The starting design was an antibody Fv, a paired heavy-chain and light-chain variable domain, set against a largely helical face of an RNA-binding protein from Bacteroidota. All structures and binding outcomes here were computed, and none came from an experiment.

Target sequence: MKKRTANEEKLSNVVNNFIDQSGLRNKFQEQEILHNFKNIMGPFLMKKVKKYYVKNQKLYLQLSSAAFKQELVMQKTNLLEQLNSTLSKNHLIDLVLI

Starting design: VH: EVQLVESGGGLVQPGGSLRLSCAASGFESKLKSTHWVRQAPGKGLEWVAYINPRVEIEDYADSVKGRFTISADTSKNTAYLQMNSLRAEDTAVYYCSRYEGLFPIQPNKEYWGQGTLVTVSS VL: DIQMTQSPSSLSASVGDRVTITCRASQADYLNIAWYQQKPGKAPKLLIYAASNKQSGVPSRFSGSGSGTDFTLTISSLQPEDFATYYCQSYGNPWTFGQGTKVEIK

Folding the sequences together gives this model.
């Protein structure tokens, strides 16, 4: 059943193009998530955020305050719900404190 | 029922000091974030200061930096605004406002007191 | 600093009129726009949060909309108790109120 045909090469090109389009779409969604994250936090809480980024449908946060980290763990579900509610489809599966 | 009550306003001479209190009762959780917002007679609303004691953040409007200090006593569910080196332009009704959630956009969780008048006049 | 520009500064309207108040932010970051109603001698009362979400207990005639830097508060049928000053607010740095819009009943 295995083959080496022009159709296989064309299918490979279509898959690569789809991956490129999906990667670009994911970057747009990532930027929307990060923008909404900043808006939810506000500028005061953002002073305690050292690093934040999206990778593999997870929001990664590095916080400069142990007190804030403890409080945010308790608010994890609430933050995820607010972030995902602004997307046409649920995009984040977890929030990771690093 | 949730209530915020400001106190400590009054008449003071320029250069004087006052301490405002914002006492909270009926909240489901201990003190979270508190804002002070002031309104000069016949004027609009002006944000003054913010504190969130649980995440150890405070900040001030440029017009009051170095003169005012916000603080909180979570055991008394009370926030304070220490106002030093008062000026005539600090004359206003001072409101405290509080959100119960960590994030400022929490629905149905914003409360305001009725305000306390501070008059700075020679 | 973010600036919030309200328009108009005042208006007169009759009971039953549709009233629209606009608010423009000077920048797009940290825009969780809130709308407040304030009656003379009273504390501000939150009507709308996050641009379009109605606070509990706010009459259905109040609605908020907008995106980017342009936002509106609409009162679909003005009532006598709606005489007040209305403020928009950004949760930016600093937390900034618009100059206010005074609504007077004709």
């Amino acid at each position: 059943m295995k083959k080496r045909t022009a159709n296989e090469e064309k299918l490979s090109n279509v898959v690569n193009n789809f991956i490129d389009q999906s990667g670009l779409r994911n970057k747009f969604q990532e930027q929307e998530i990060l923008h909404n994250f900043k808006n939810i936090m506000g500028p005061f809480l953002m002073k305690k955020v050292k690093k934040y980024y999206v990778k593999n449908q997870k929001l990664y946060l590095q916080l400069s305050s142990a007190a804030f980290k403890q409080e945010l763990v308790m608010q994890k579900t609430n933050l995820l719900e607010q972030l995902n509610s602004t997307l046409s489809k649920n995009h984040l599966i977890d929030l990771v404190l690093i | 029922e949730v209530q915020l009550v400001e106190s400590g306003g009054g008449l003071v001479q320029p250069g004087g000091s006052l301490r405002l209190s914002c006492a909270a009762s009926g909240f489901e959780s201990k003190l979270k974030s508190t804002h002070w917002v002031r309104q000069a007679p016949g004027k609009g609303l002006e944000w003054v200061a913010y504190i969130n004691p649980r995440v150890e953040i405070e900040d001030y409007a440029d017009s009051v930096k170095g003169r005012f200090t916000i603080s909180a006593d979570t055991s008394k569910n009370t926030a304070y605004l220490q106002m030093n080196s008062l000026r005539a332009e600090d004359t206003a009704v001072y409101y405290c406002s509080r959100y119960e959630g960590l994030f400022p956009i929490q629905p149905n969780k914003e409360y305001w007191g009725q305000g306390t008048l501070v008059t700075v006049s020679s | 600093d973010i600036q919030m520009t309200q328009s108009p500064s005042s208006l007169s309207a009759s009971v039953g009129d549709r009233v629209t108040i606009t608010c423009r932010a000077s920048q797009a970051d940290y825009l969780n726009i809130a709308w407040y109603q304030q009656k003379p001698g009273k504390a501000p009362k939150l009507l709308i949060y996050a641009a379009s979400n109605k606070q509990s207990g706010v009459p259905s005639r109040f609605s908020g909309s907008g995106s980017g830097t342009d936002f509106t508060l609409t009162i679909s049928s003005l009532q006598p108790e709606d005489f007040a000053t209305y403020y928009c607010q950004s949760y930016g740095n600093p937390w900034t109120f618009g100059q206010g819009t005074k609504v007077e009943i004709k």

Residues are numbered sequentially along each chain, not by an antibody scheme. Heavy-chain His35, Trp47, Tyr50, Ile57 and Asp59 gathered around target Phe44, and Asp59 also formed a salt bridge with target Lys47. Heavy-chain Val55 rested against target Phe68 and Glu71, and heavy-chain Lys32 and Arg54 paired with the charge of that glutamate. From CDR-H3, Leu102, Phe103 and Pro104 covered a mostly hydrophobic target patch that included Ile40, Met41, Leu45, Leu72 and Leu79. Light-chain Tyr30, Asn32 and Asn93 lay along the target stretch from Lys38 to Pro43.

Each mutant was built on the best design up to that point, called the parent sequence.

## Mutant 1: light-chain D29R and N93D

This mutant behaved in the prediction as a weaker binder than the parent sequence. Light-chain Asp29 had only grazed target His35 and Lys38, and arginine found no lasting partner, perhaps repelled by the lysine. Asp93 stayed against target Pro43, as the asparagine had. Nearby, light-chain Tyr30 lost its packing with target Lys38, Gly42 and Pro43, so the effects reached beyond the swapped positions.

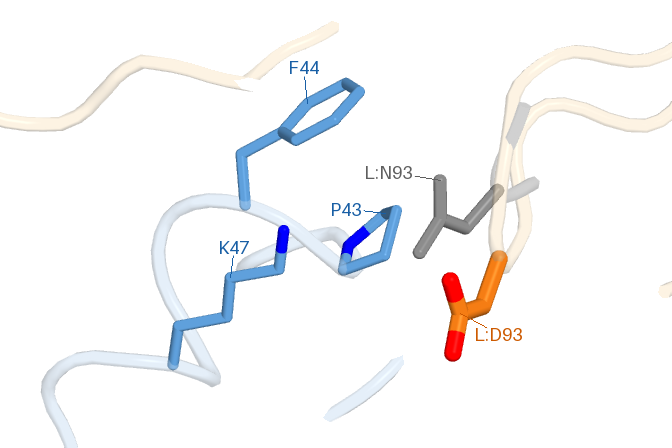
Light-chain N93D beside target Pro43, Phe44 and Lys47, with the old side chain gray, the new one orange and target residues blue. Only one of the repeated predictions is pictured each time, with dashes for its possible hydrogen bonds; only those that persist from model to model count as bonds in the text.

## Mutant 2: heavy-chain Y50R and D59E

After these swaps, the predicted affinity was lower. Both original residues had touched target Phe44, and Asp59 had also paired with target Lys47. The mutant could not be placed reliably, so its contacts were unknown. Arginine plausibly made a poor substitute for an aromatic neighbour of Phe44, while glutamate kept the negative charge but carried it on a longer arm.

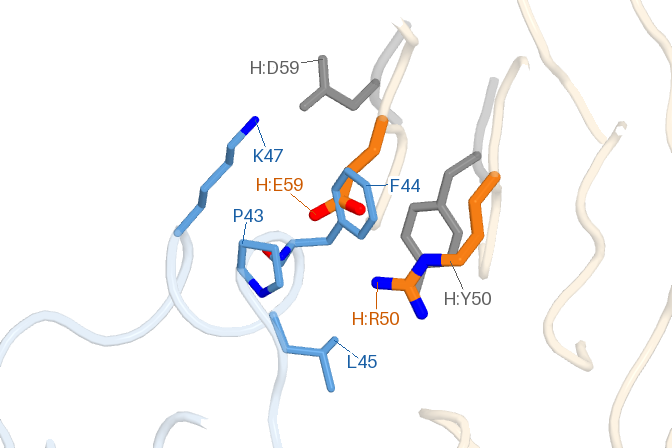
Heavy-chain Y50R and D59E laid onto the earlier design's pose, with target Pro43, Phe44, Leu45 and Lys47.

## Mutant 3: heavy-chain Q106L and light-chain D29P

Compared with the parent sequence, this pair was predicted to reduce affinity. Heavy-chain Gln106 had brushed target Asn78 and Gln82, and leucine brushed only Gln82, a polar partner with little to offer it. Light-chain Pro29 lightly touched target Asn39 instead of His35 and Lys38. Proline restricts the backbone, which may explain why neighbouring light-chain Tyr30 came away from target Gly42 and Pro43.

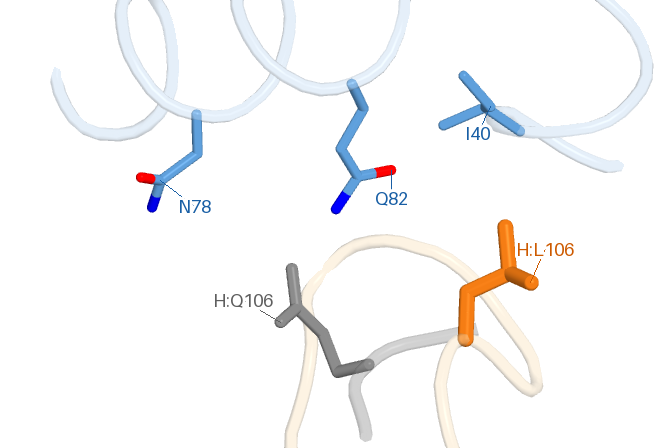
Heavy-chain Q106L with target Ile40, Asn78 and Gln82.

## Mutant 4: heavy-chain V55K and light-chain Y91E

This mutant was modelled as a severely compromised binder. Heavy-chain Val55 had sat against target Phe68 and Glu71, while light-chain Tyr91 had just reached target Pro43. No dependable structure of the new complex emerged. Lysine might seem a natural partner for Glu71, but heavy-chain Lys32 and Arg54 already served that acid. Both swaps put charges near nonpolar surface, and either could have been costly.

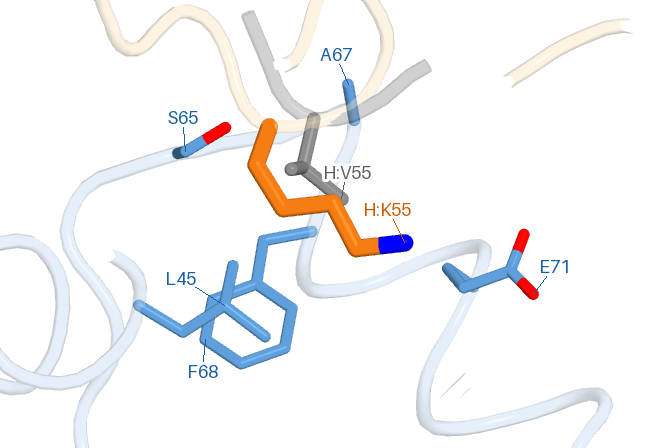
Heavy-chain V55K with target Leu45, Ser65, Ala67, Phe68 and Glu71.

## Mutant 5: heavy-chain V55Y and I105A

With these swaps, the computed affinity was higher. Tyr55 kept valine's contacts with target Phe68 and Glu71 and extended to Leu45 and Ala67. Heavy-chain Arg54 also gained contact with target Ala67, although heavy-chain Leu102 left target Leu45. Ile105 had only skimmed target Ile40 and Gln82, and alanine made no consistent contact.

A broad ring bridging two target helices was the likelier source of the gain, though the swaps were not tested separately. Both were carried forward into the new parent sequence.

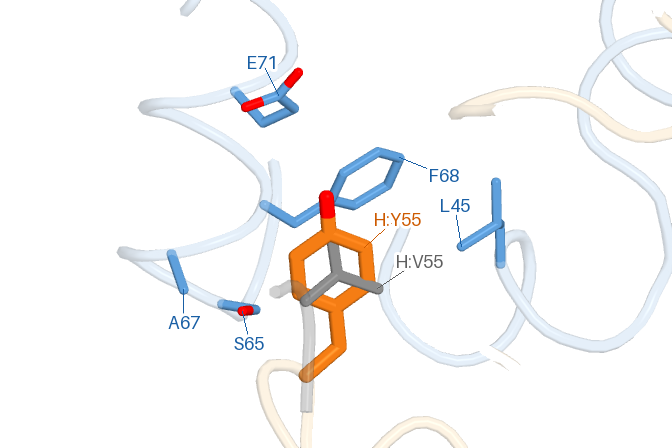
Heavy-chain V55Y with target Leu45, Ser65, Ala67, Phe68 and Glu71.

## Mutant 6: heavy-chain I57V and light-chain Y30S

These swaps were predicted to reduce affinity sharply. Valine, one carbon smaller than isoleucine, still met target Phe44 and Lys48 but no longer reached Leu45. Light-chain Tyr30 had covered target Lys38, Gly42 and Pro43 and made a backbone hydrogen bond with Asn39, and serine retained none of this. A new backbone hydrogen bond between heavy-chain Glu56 and target Lys48 apparently could not offset trimming both sides of the interface.

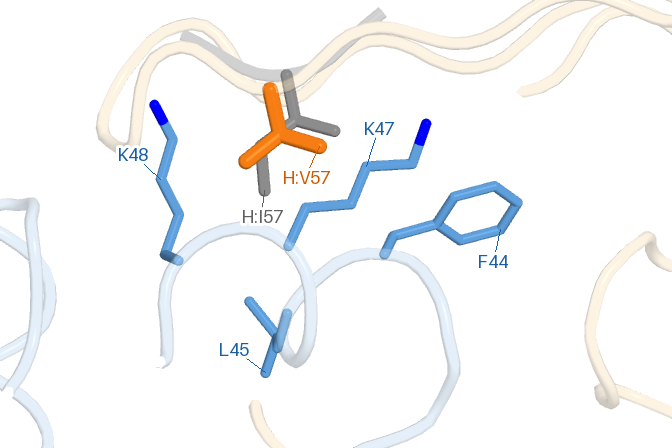
Heavy-chain I57V with target Phe44, Leu45, Lys47 and Lys48.

## Mutant 7: heavy-chain D59N and light-chain N93Y

This mutant behaved computationally as a far poorer binder. Its placement was too uncertain to read contacts from. Asparagine has nearly the shape of aspartate but no charge, so it could not have kept the salt bridge from heavy-chain position 59 to target Lys47. Tyrosine, meanwhile, may have crowded the spot where light-chain Asn93 had met target Pro43.

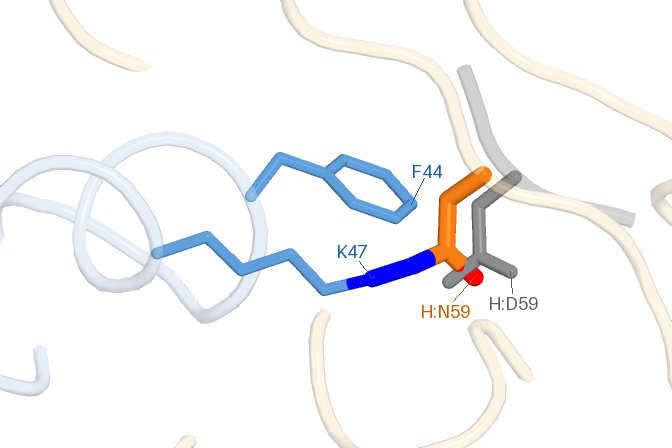
Heavy-chain D59N with target Phe44 and Lys47.

## Mutant 8: heavy-chain Y55I and D59L

After these swaps, the expected affinity was much lower. Ile55 held target Phe68 and Glu71 but gave up Leu45 and Ala67. Leu59 still touched target Phe44, without the salt bridge to Lys47. Heavy-chain His35, Trp47 and Tyr50 all lost contact with that phenylalanine. Adding a hydrophobic residue beside a hydrophobic target residue thus did not guarantee better packing, and the aspartate may have helped hold the pocket in register.

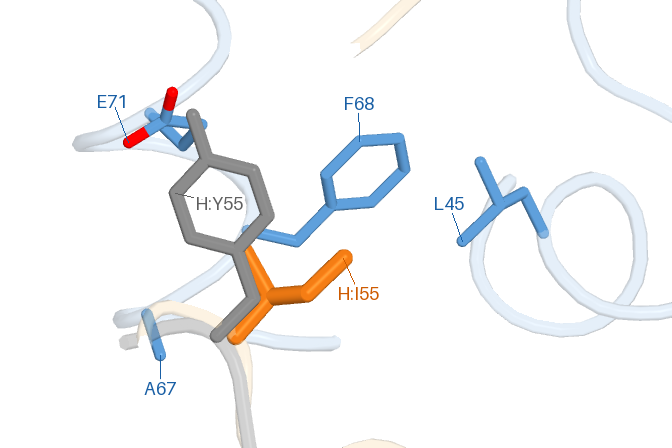
Heavy-chain Y55I, with the old binder laid onto the new pose, beside target Leu45, Ala67, Phe68 and Glu71.

## Mutant 9: heavy-chain Y50W and Y55I

Relative to the parent sequence, this pair was predicted to weaken binding greatly. Trp50 touched target Phe44 as tyrosine had, but heavy-chain His35 and Ile57 no longer did, suggesting that the larger ring displaced its neighbours. Ile55 reached target Ala67, Phe68 and Glu71 but missed Leu45. Heavy-chain Leu102 regained target Leu45, while heavy-chain Arg54 lost target Ala67.

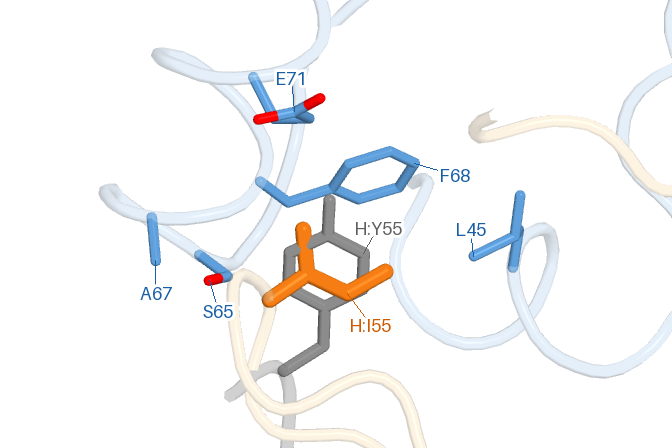
Heavy-chain Y55I with target Leu45, Ser65, Ala67, Phe68 and Glu71.

## Mutant 10: light-chain Y30S and N32F

This mutant was modelled as roughly equivalent to the parent sequence, and neither swap was kept. Ser30 again lost all the tyrosine's contacts. Phe32 exchanged a hydrogen bond to the backbone of target Asn39 for packing against Asn39 and Ile40, and light-chain Leu31 settled against target Asn36 and Asn39. The new packing may have compensated for the missing ring. Y30S was therefore tolerable in some company, and could not simply be blamed for the result of mutant 6.

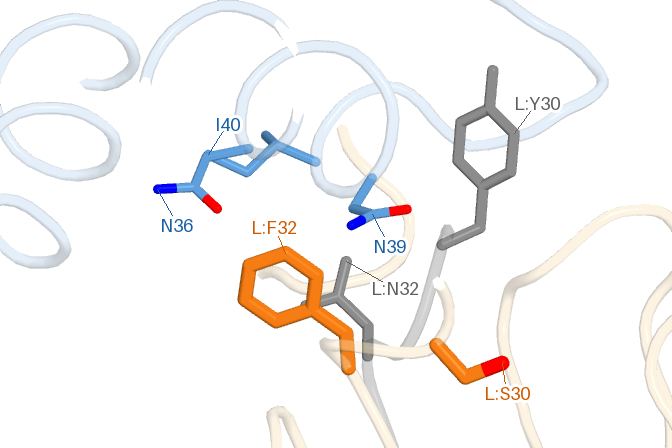
Light-chain Y30S and N32F, with the old binder laid onto the new pose, beside target Asn36, Asn39 and Ile40.

## Mutant 11: heavy-chain E58D and light-chain Y91N

After these swaps, the predicted affinity was about the same, and the parent sequence stayed. Heavy-chain Asp58 kept both the charge of glutamate and its marginal contact with target Lys47. Light-chain Asn91 skirted target Gly42 and Pro43, where tyrosine had skirted Pro43. Both positions seemed peripheral. The tolerance of asparagine also suggested that losing the Tyr91 ring had not itself been the problem in mutant 4.

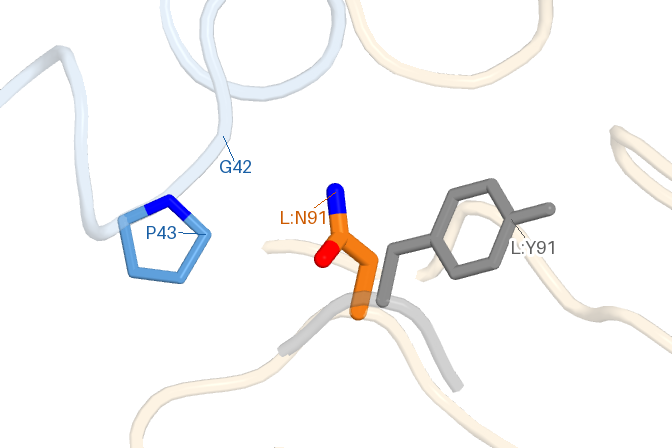
Light-chain Y91N with target Gly42 and Pro43.

## Mutant 12: heavy-chain Y50L and light-chain Y30W

This pair was expected to reduce affinity relative to the parent sequence. Light-chain Trp30 preserved the tyrosine's contacts and added target Met46. Heavy-chain Leu50 still met target Phe44, but heavy-chain His35 lost it. A disturbed pocket may have outweighed the extra contact at the edge. Arginine, tryptophan and leucine at position 50 had all appeared in poorer mutants, although always with a second swap.

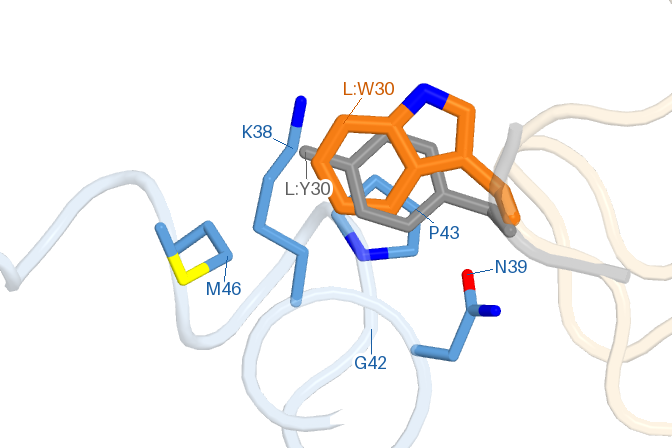
Light-chain Y30W with target Lys38, Asn39, Gly42, Pro43 and Met46.

## Mutant 13: heavy-chain Y55V and light-chain L31Y

This mutant behaved in the model as a compromised binder. Restoring valine shrank the reach of heavy-chain position 55 to target Phe68 and Glu71. Heavy-chain Leu102 and Phe103 picked up target Leu45, and heavy-chain Glu56 replaced Arg54 against target Ala67. Light-chain Tyr31 made a backbone hydrogen bond with target Asn39, which leucine had only brushed, while light-chain Tyr30 lost target Gly42. Contacts scattered among neighbours seemed a poor substitute for the ring at position 55.

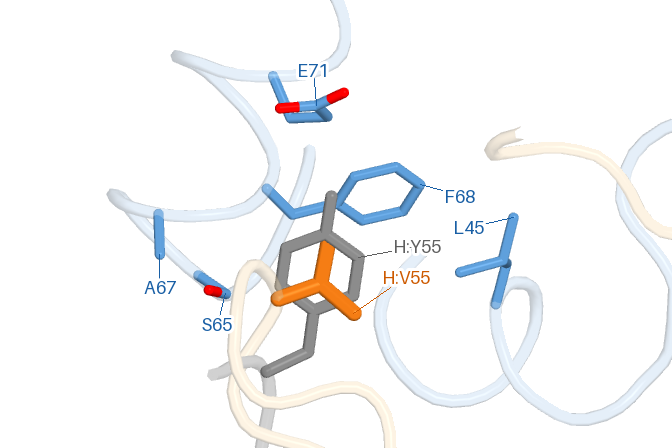
Heavy-chain Y55V with target Leu45, Ser65, Ala67, Phe68 and Glu71.

## Mutant 14: light-chain G92S and N93S

With these swaps, the modelled affinity was higher. The serines themselves did little: Ser92 grazed target Asn39 as well as Pro43, and Ser93 touched Pro43 more lightly than asparagine had. Around them, light-chain Pro94 came against target Pro43, light-chain Asn32 packed against target Asn39, and heavy-chain Glu56 gained a backbone hydrogen bond with target Lys48.

Light-chain Tyr30 lost its packing with target Lys38, Gly42 and Pro43, so that packing was evidently dispensable here. Small residues may have let CDR-L3 seat differently, though the contacts did not fully explain the gain. Both swaps joined the parent sequence.

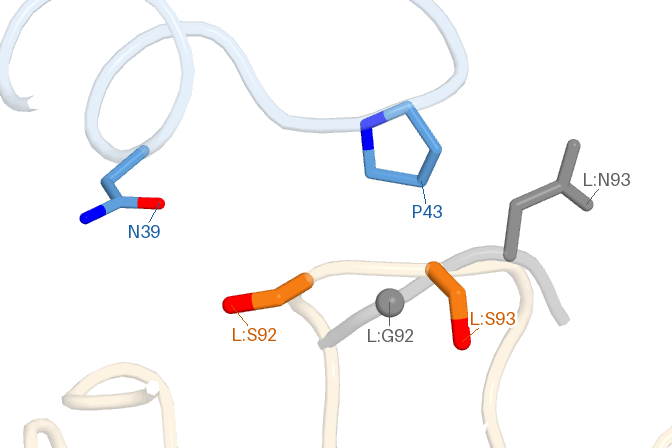
Light-chain G92S and N93S with target Asn39 and Pro43.

## Mutant 15: heavy-chain Y55V and light-chain S93D

Compared with the new parent sequence, these swaps were predicted to reduce affinity substantially. Heavy-chain Val55 touched target Leu45 and Phe68 but lost Ala67 and Glu71. Light-chain Asp93 pressed against target Pro43 and formed a salt bridge with Lys47, while heavy-chain Asp59 lost its packing against that lysine. Light-chain Pro94 left target Pro43 and Phe44, although light-chain Trp95 gained Phe44 and heavy-chain Leu102 gained target Leu45. The new salt bridge seemed unable to repay the lost tyrosine and the shifted loop.

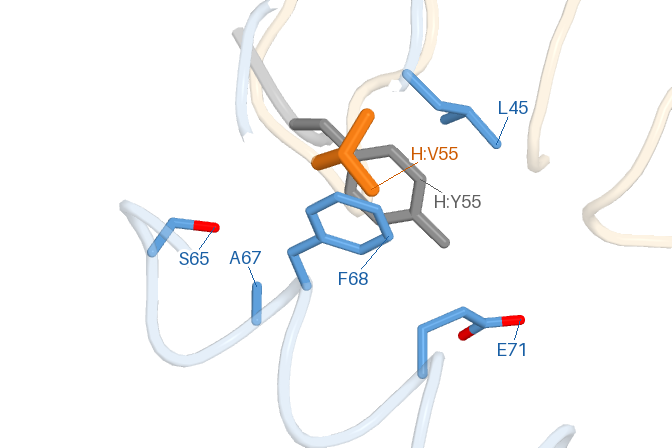
Heavy-chain Y55V with target Leu45, Ser65, Ala67, Phe68 and Glu71.

## The final design

The best design overall was mutant 14, carrying heavy-chain V55Y and I105A with light-chain G92S and N93S. It was predicted to bind far better than the starting design, and its interface was modelled with moderate confidence.

Final design: VH: EVQLVESGGGLVQPGGSLRLSCAASGFESKLKSTHWVRQAPGKGLEWVAYINPRYEIEDYADSVKGRFTISADTSKNTAYLQMNSLRAEDTAVYYCSRYEGLFPAQPNKEYWGQGTLVTVSS VL: DIQMTQSPSSLSASVGDRVTITCRASQADYLNIAWYQQKPGKAPKLLIYAASNKQSGVPSRFSGSGSGTDFTLTISSLQPEDFATYYCQSYSSPWTFGQGTKVEIK

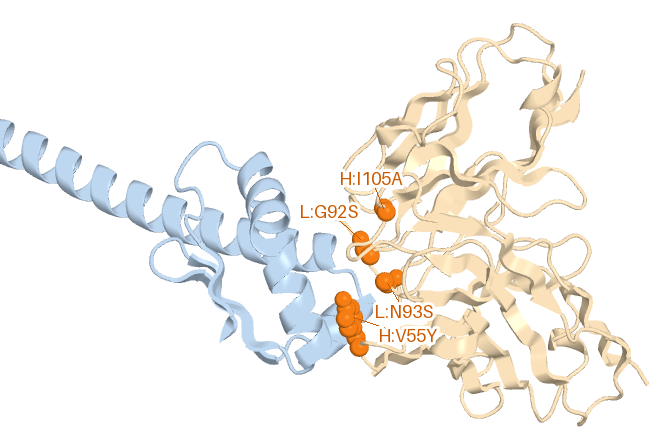
The whole final complex, with the target pale blue, the binder pale orange and the side chains that differ from the start as orange spheres.

## What the target wanted

Because every mutant combined two swaps, preferences at single positions remained inferences. The predictions favored an undisturbed pocket for target Phe44, made of heavy-chain His35, Trp47, Tyr50, Ile57 and Asp59, with the aspartate paired to target Lys47. They also favored a broad aromatic side chain, tyrosine, at heavy-chain position 55, spanning target Leu45, Ala67, Phe68 and Glu71. Heavy-chain Lys32 and Arg54 supplied positive charge for Glu71, and heavy-chain Leu102, Phe103 and Pro104 covered the hydrophobic patch, though these residues were never varied.

On the light chain, the predictions favored small polar residues at positions 92 and 93, with Pro94 against target Pro43 and Phe44. Light-chain Asn32 and Asp29 completed the edge with hydrogen bonds to target Asn39 and His35, respectively. Light-chain position 30 appeared negotiable when other contacts took its place.

The changes to avoid, as far as the predictions went, were replacing heavy-chain Tyr50 or Asp59, shortening heavy-chain Ile57, putting an aliphatic or charged residue at heavy-chain position 55, and placing an acidic or bulky one at light-chain position 93. An added contact at the rim was seldom predicted to help when the packing around target Phe44 or Phe68 had been disturbed.